Fitting a helical minibinder to a single-stranded DNA-binding protein

A binding site built largely from beta strands poses a mixed chemical problem when its nonpolar side chains lie among acids and bases. A binder must cover the greasy patches without stranding a charge away from water or a partner. The target here was such a surface on the single-stranded DNA-binding protein from Bacillota.

Target sequence: MNTIVLMGRLARDPETKLTSTQKGQTKVSRFPLVVKRNRTSKAFVVMITAYGNNAEFVEKYLEKGIKIALSGELVISQIKDEQTGTASYYTEVIMDNVEFAEAKTKKEESDGFQPAEKRKIPFDIPEELEQEMPFR

Starting minibinder, 78 residues: MSRREIVEELESRVRYLEALAARSPRVSPDSRHMLDNVRMTTGVLADGVIKEDEAFNNYAAEDMRQLAFLRHVIEAAQ

Co-folded model of the target and the binder:
Amino acid sequence: MNTIVLMGRLARDPETKLTSTQKGQTKVSRFPLVVKRNRTSKAFVVMITAYGNNAEFVEKYLEKGIKIALSGELVISQIKDEQTGTASYYTEVIMDNVEFAEAKTKKEESDGFQPAEKRKIPFDIPEELEQEMPFR
Amino acid sequence: MSRREIVEELESRVRYLEALAARSPRVSPDSRHMLDNVRMTTGVLADGVIKEDEAFNNYAAEDMRQLAFLRHVIEAAQ
């Protein structure tokens, strides 16, 4: 079991690329997330990587400053320098589930019972862009 | 060094390594991925998102260490 849950704000706009694989092209999107540490005023930055349908969502709907809650896989990767035998490590989270963690600011049109915007995705995602089991 | 000077040095090193990586098909995908991550972290520092000095310095030092490692790996792949 490898699951991490984070809530934070995008520190920069996402960068999205197409990556070629044996099975064709796959969309990859990456962004830094600023996460507040529990019980402190301190924060840290962690890199978030999204693939496929998740990358499509990130590209279309996320930008610097948006607050999200996500779950994903924590990955620590090693790069080895073959000449010296030394290694360096980098950490990322492979995003699995994501939702908006705050309502967008809108001009108030009603009073009383008007709730904040729901945390659901505010639009329909085309069915062919949803998670596909056979490609994994 | 001031924050501005630190960021300028980091950005200079990132640009140098990006130019080298663009010229060499031998640079591994993992090294390119790591370089992209450092470039994005450097951009966070440049944008002033990290307000506390201690946190800024820790991230800047980490970026410097990773760029020094990547320089060795990328230059060896020339």
């Amino acid at each position: 079991m490898n699951t991490i849950v984070l809530m934070g704000r995008l520190a920069r706009d996402p960068e999205t690329k197409l990556t070629s694989t044996q099975k064709g092209q796959t969309k990859v999107s990456r962004f830094p997330l600023v996460v507040k540490r529990n019980r402190t005023s301190k924060a840290f930055v962690v890199m978030i990587t999204a693939y496929g349908n998740n990358a499509e969502f990130v590209e279309k709907y996320l930008e610097k400053g948006i607050k999200i809650a996500l779950s994903g896989e924590l990955v620590i990767s090693q790069i080895k320098d073959e000449q010296t035998g030394t290694a360096s490590y980098y950490t990322e989270v492979i995003m699995d589930n994501v939702e908006f963690a705050e309502a967008k600011t809108k001009k108030e049109e009603s009073d009383g019972f008007q709730p904040a915007e729901k945390r659901k995705i505010p639009f329909d995602i085309p069915e062919e862009l949803e998670q596909e089991m056979p490609f994994r | 060094m001031s924050r501005r000077e630190i960021v300028e040095e980091l950005e200079s090193r990132v640009r140098y390594l990006e130019a080298l990586a663009a010229r060499s098909p031998r640079v591994s995908p993992d090294s390119r991925h790591m370089l992209d991550n450092v470039r994005m972290t450097t951009g966070v520092l440049a944008d002033g998102v990290i307000k506390e000095d201690e946190a800024f310095n820790n991230y800047a030092a980490e970026d410097m260490r990773q760029l020094a490692f990547l320089r060795h790996v990328i230059e060896a792949a020339q």

None of these binders was made or assayed, so all structures and binding effects are predictions. Each trial altered the best design so far, called the parent, and its changes were discarded unless noted. Target residues are always labelled as such, and all others belong to the binder.

1. D to K at position 47, in helix 2, was paired with F to V at position 69, in helix 3. D47 had formed salt bridges with target R12 and K64, while F69 lay across target I79, K80, D81, A87 and S88. The result was a large predicted loss. K47 sat near the like charge of target K64, and V69 reached only target I79 and S88. Repulsion and reduced packing probably both contributed.

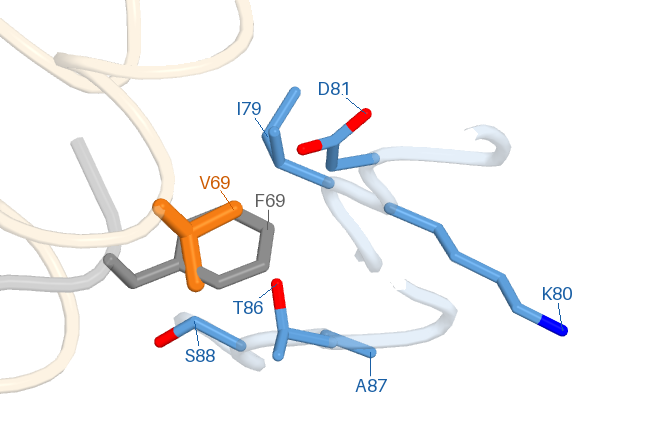
F to V at position 69 near target I79, D81 and S88, with the old side chain gray, the new one orange and target residues blue. Dashes in these pictures mark polar contacts in a single prediction; a bond that most other predictions lack is treated as absent in the text.

2. Helix 2 received D to K at position 30 and H to R at position 33. D30 had touched target I79, and H33 had packed against target Y90 and hydrogen-bonded to target R30 and E92. The variant was superior by the score and became the parent. K30 still touched target I79, R33 formed a salt bridge with target E92, and N37 gained a hydrogen bond to target R30. These additions may have outweighed placing R33 beside the positive target R30.

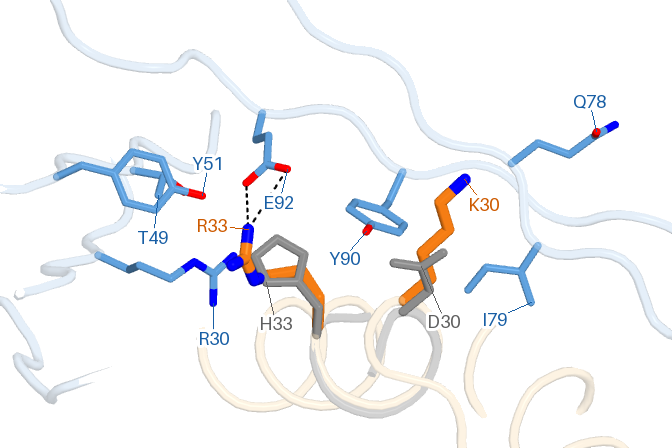
H to R at position 33 and D to K at position 30, with target R30, I79, Y90 and E92.

3. R to K at position 39, in helix 2, came with I to F at position 50, in the following loop. R39 had paired with target E15, and I50 had grazed target V45. The combination was computed to be unfavorable. F50 packed against target V45, but K39 held no lasting contact. Lysine keeps the charge, yet may have lacked the reach of arginine.

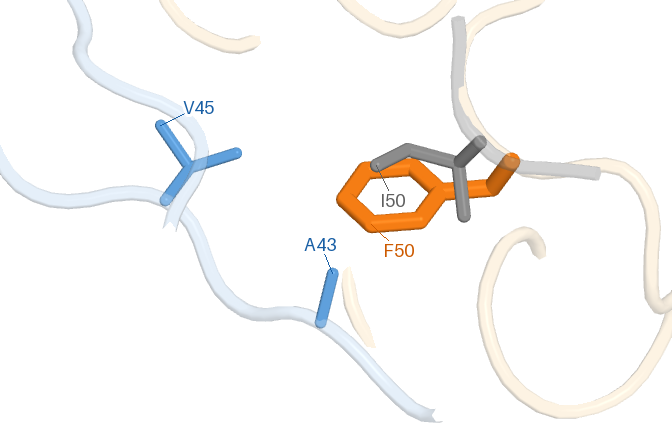
I to F at position 50, with target A43 and V45.

4. The changes were R to W at position 33 and V to F at loop position 49. R33 had bridged to target E92 while lying against target R30 and Y90, and V49 had touched target F123. The variant was far inferior by the score. W33 spread over target V28, R30, T49 and Y90 and hydrogen-bonded to target E92, while F49 met target V34. Broader packing perhaps could not replace the salt bridge, though the loop change may also have hurt.

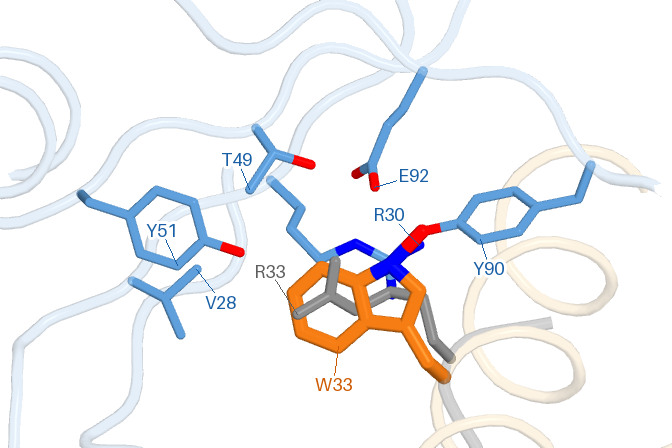
R to W at position 33, with target V28, R30, Y90 and E92.

5. K to D at loop position 51 accompanied H to R at position 72, in helix 3. K51 had brushed target F123 and D124, and H72 had hydrogen-bonded to target D81 and touched target Q83. Predicted binding was essentially unchanged, and the parent stayed. R72 formed a salt bridge with target D81, while D51 had no regular partner. The changes may each have been neutral, or may have cancelled.

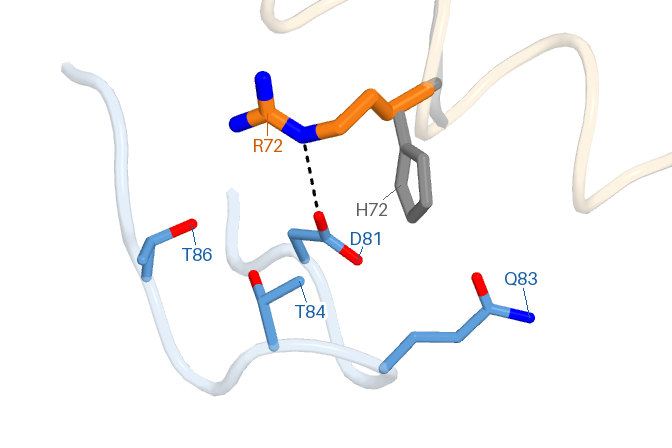
H to R at position 72, with target D81 and Q83.

6. K to D at position 30 restored the starting residue, alongside E to D at loop position 52. K30 had rested on target I79, and E52 had just reached target K42. A predicted loss followed. D30 still touched target I79, but the shorter D52 had no stable contact. The charge at position 30 or the reach at position 52 could have mattered.

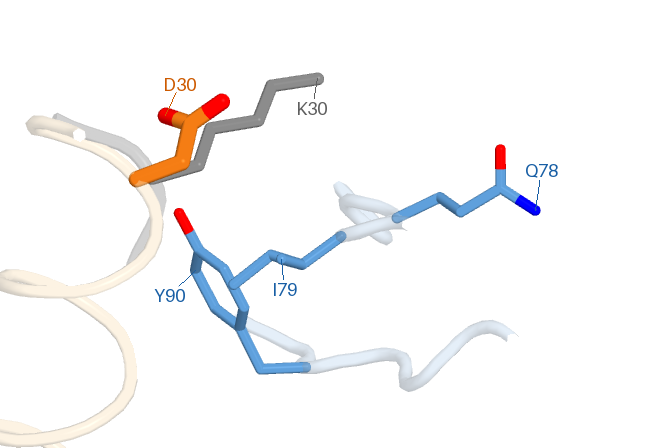
K to D at position 30, with target Q78, I79 and Y90.

7. E to L at position 52 was combined with Y to H at position 59, in helix 3. E52 had grazed target K42, and Y59 had packed against target V45 and hydrogen-bonded to its backbone. The pair was computed to be strongly unfavorable. The binder could not be placed reliably, so contacts offered no explanation.

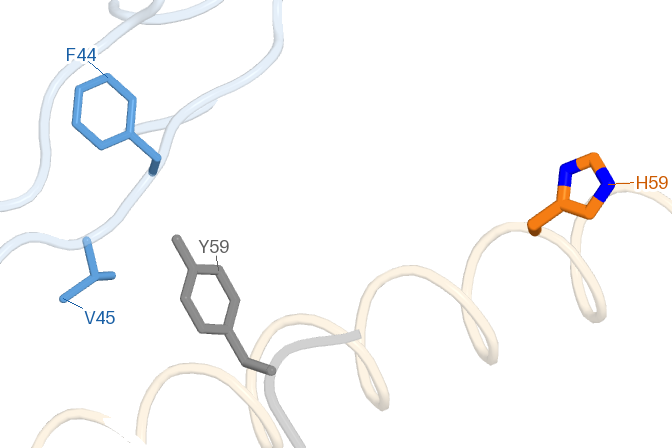
Y to H at position 59, with the variant laid onto the parent's pose beside target F44 and V45.

8. Y to L at position 59 was tried with H to R at position 72. Y59 had engaged target V45 and its backbone, and H72 target D81 and Q83. This brought a predicted gain, and both changes were carried forward. L59 kept the packing against target V45 without the hydrogen bond, and R72 bridged to target D81. Since R72 had brought no net gain in trial 5, a good nonpolar fit for leucine was a plausible cause, but neither change was tried alone.

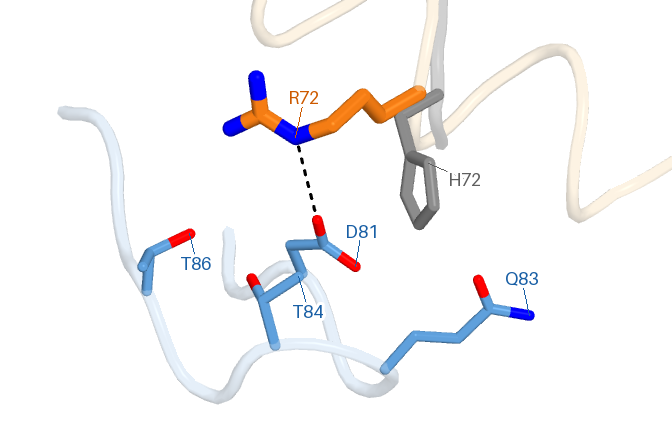
H to R at position 72, with target D81, Q83 and T86.

9. K to E at position 30 came with E to P at position 52. In this parent, K30 lay against target I79 and E52 against target K42. The variant was inferior by the score. E30 kept its neighbor, P52 had no lasting contact, and R33 stopped packing against target R30. As in trial 6, the cost may have come from an acid at position 30 or from removing E52.

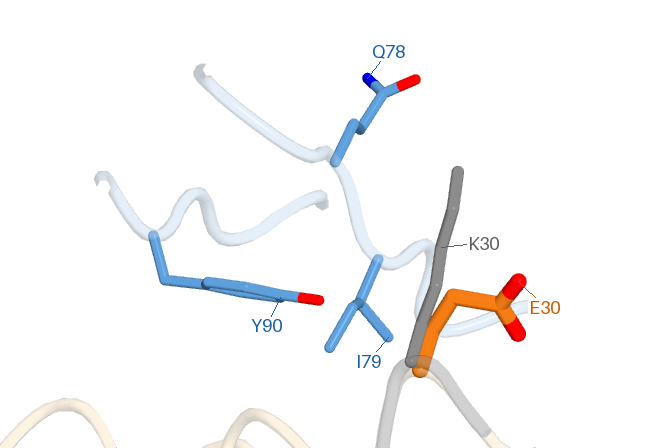
K to E at position 30, with target Q78, I79 and Y90.

10. K to P at position 30 and I to T at position 50 replaced residues that had touched target I79 and, faintly, target V45. The predicted loss was large. No trustworthy bound arrangement emerged. Proline lacks a backbone amide hydrogen and may have disturbed helix 2, although that remained conjecture.

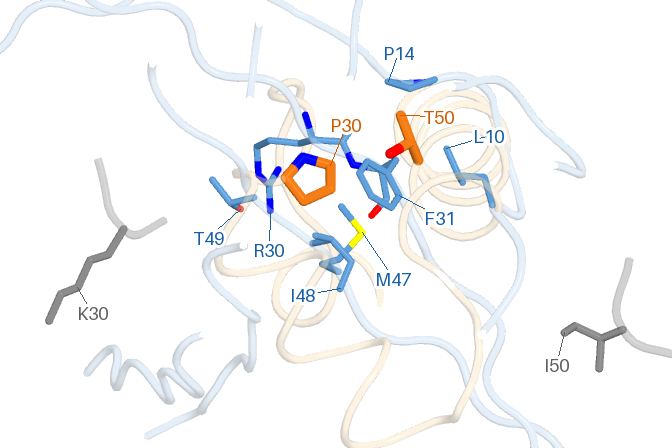
K to P at position 30 and I to T at position 50, with the variant laid onto the parent's pose and target R30, F31 and M47 drawn.

11. K to F at position 30 joined R to A at position 33. K30 had contacted target I79, and R33 target R30, Y90 and E92. The design was far inferior by the score. F30 stayed on target I79, A33 retained only target Y90, and L59 left target V45. Losing the long arginine and its salt bridge was a likely contributor.

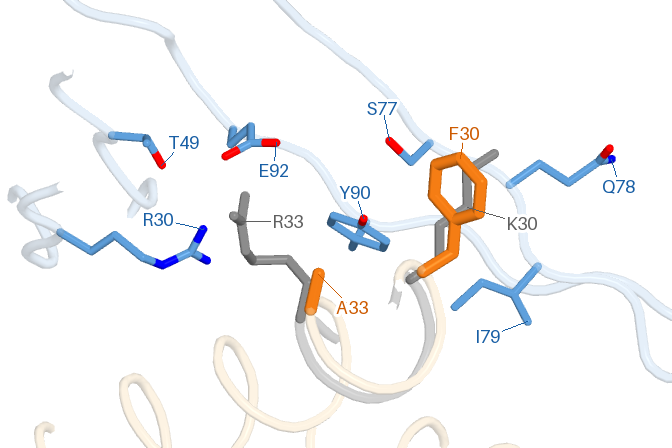
R to A at position 33 and K to F at position 30, with target I79, Y90 and E92.

12. R to Q at position 33 and R to Y at position 39 replaced the partners of target E92 and E15, respectively. They were computed to be highly unfavorable together. The modelled complex was too uncertain for contacts to be read, though removing the positive charges facing these acids was a plausible cause.

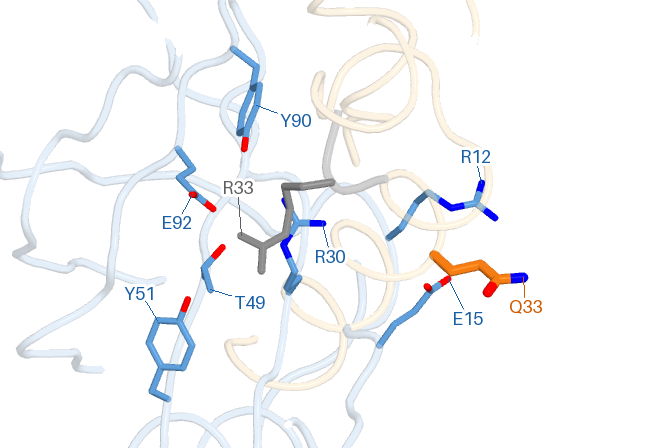
R to Q at position 33, with the variant laid onto the parent's pose near target R30, Y90 and E92.

13. K to E at position 30 returned, now with R to Q at position 39. K30 had touched target I79, and R39 had bridged to target E15. A large predicted loss resulted. E30 remained on target I79, while Q39 only skimmed target R12 and E15. Together with trial 3, this suggested that the R39 salt bridge mattered, though E30 may have shared the cost.

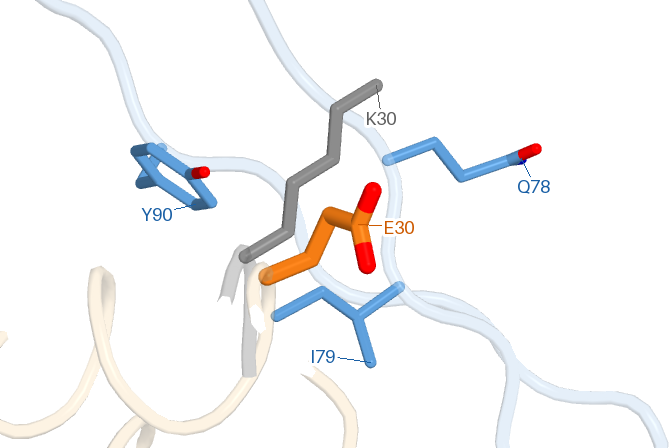
K to E at position 30, beside target I79 and Y90.

14. M to L at position 40, in helix 2, accompanied A to L at position 76, in helix 3. M40 had lain against target E15 and M47, and A76 had brushed target Q83. By the score, the variant was far inferior. The leucines kept those same contacts, while R33 gained a hydrogen bond to target Y51 and L59 lost target V45. These modest shifts did not readily explain so large an effect.

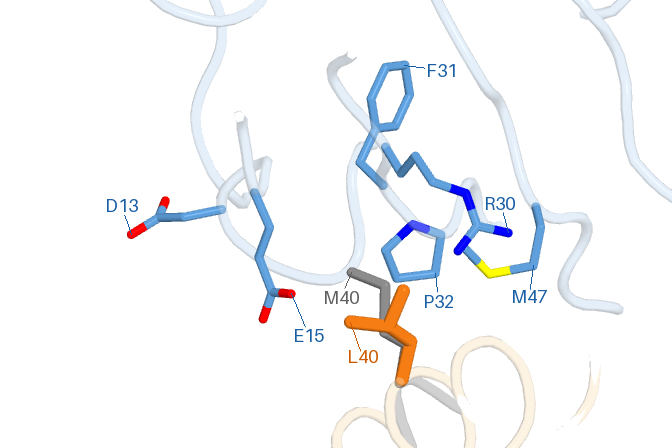
M to L at position 40, with target E15, P32 and M47.

15. R to N at position 33 was paired with R to V at position 72. The arginines had formed salt bridges with target E92 and D81, respectively. The outcome was computed to be unfavorable. N33 made a backbone-mediated hydrogen bond with target R30, and V72 scarcely reached target D81. A new bridge from D36 to target K17 apparently did not compensate.

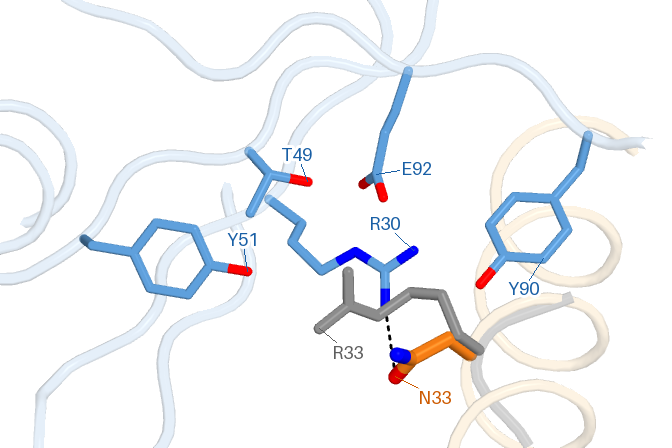
R to N at position 33, with target R30, Y90 and E92.

16. M to R at position 40 came with F to L at position 69. M40 had touched target E15 and M47, and F69 had covered the patch around target I79 and S88. The pair gave a large predicted loss. R40 bridged to target E15 and hydrogen-bonded to the backbone of target R30, but approached that residue's positive charge. L69 lost target K80 and A87. Crowded charges, the smaller side chain at position 69, or both may have been responsible.

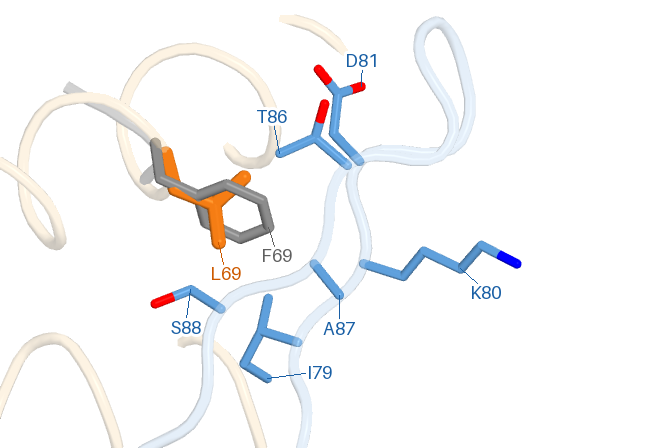
F to L at position 69, with target I79, K80, A87 and S88.

17. D to L at position 47 and E to H at position 52 replaced the acid bridging target R12 and K64 and the acid touching target K42. The result was computed to be strongly unfavorable. L47 merely packed against target R12, H52 grazed target E132, and L59 lost target V45. Neutral side chains probably served these basic target loops less well.

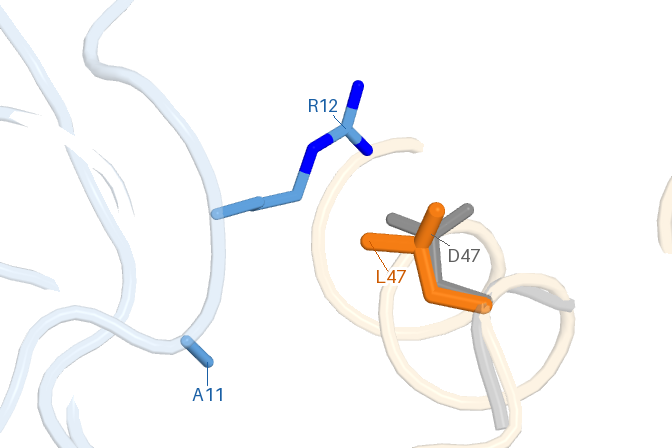
D to L at position 47, with the parent laid onto the variant's pose near target A11 and R12.

18. S to A at position 31, in helix 2, was tried with E to W at position 52. S31 had lightly touched target I79, and E52 had rested against target K42. The variant was inferior by the score. A31 kept its faint contact, whereas W52 lay against target S41 instead. That shift made the loop change the likelier cause, without isolating it.

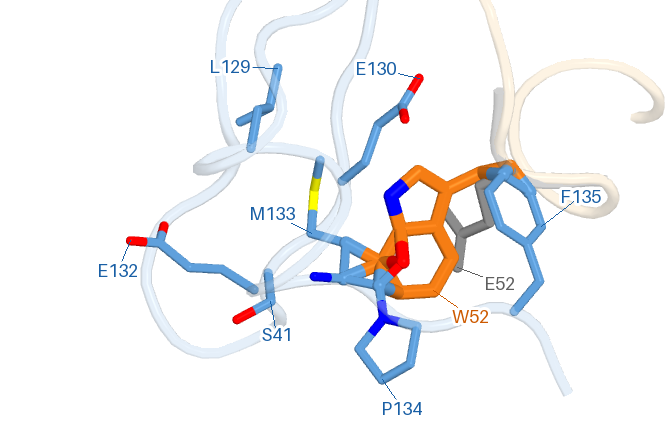
E to W at position 52, with the parent laid onto the variant's pose and target S41, E132 and M133 drawn.

19. R to D at position 33 joined D to W at position 47. R33 had paired with target E92, and D47 with target R12 and K64. The predicted loss was large. D33 bridged to target R30 instead, and N37 lost its hydrogen bond there. W47 packed against target A11 and K64. The new contacts seemingly could not replace the parent's charge pairs.

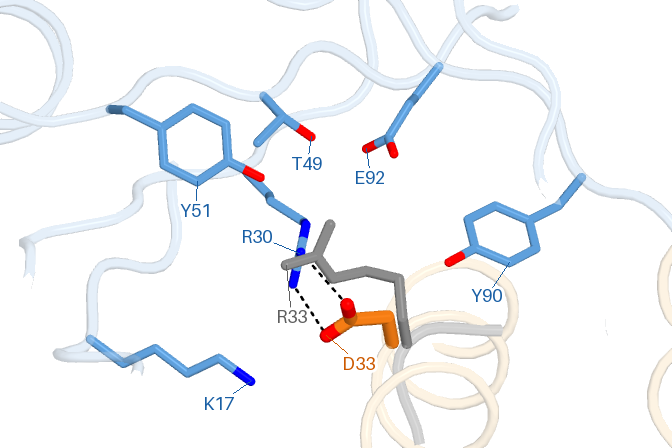
R to D at position 33, with target K17, R30 and E92.

The best design came from trial 8 and was far superior to the start by the score. It carried D to K at position 30, H to R at position 33, Y to L at position 59 and H to R at position 72, and its interface was predicted with confidence.

Final sequence: MSRREIVEELESRVRYLEALAARSPRVSPKSRRMLDNVRMTTGVLADGVIKEDEAFNNLAAEDMRQLAFLRRVIEAAQ

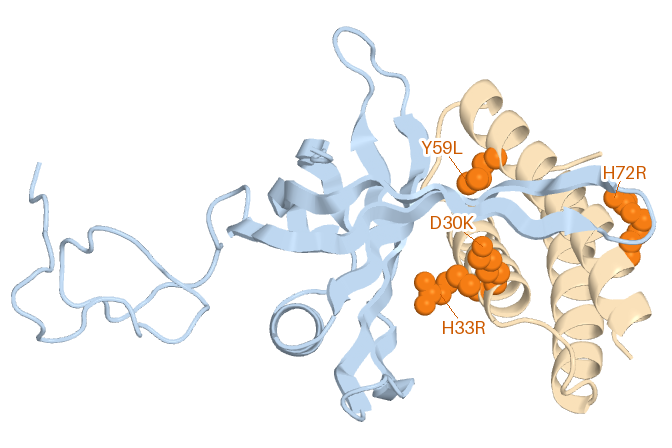
The whole final complex, with the target pale blue, the binder pale orange and side chains that differ from the start as orange spheres.

Because changes always came in pairs, the preferences of single positions remained inferences. The predictions favored charges matched locally: arginines at positions 33, 39 and 72 for target E92, E15 and D81, aspartate at 47 for target R12 and K64, and glutamate at 52 beside target K42. Designs with lysine at 30 fared better than those with acids, for reasons the contacts left unclear.

For packing, the predictions favored phenylalanine at 69 across target I79 and its neighbors, methionine at 40 against target M47, and leucine at 59 on target V45. Nonpolar M34, V44 and V73 and polar D36, N37, E54 and Q66 also formed the modelled interface but were never varied. The predictions argued against reversing or neutralizing the paired charges, shrinking position 69, placing proline at position 30, and trading a salt bridge for aromatic bulk.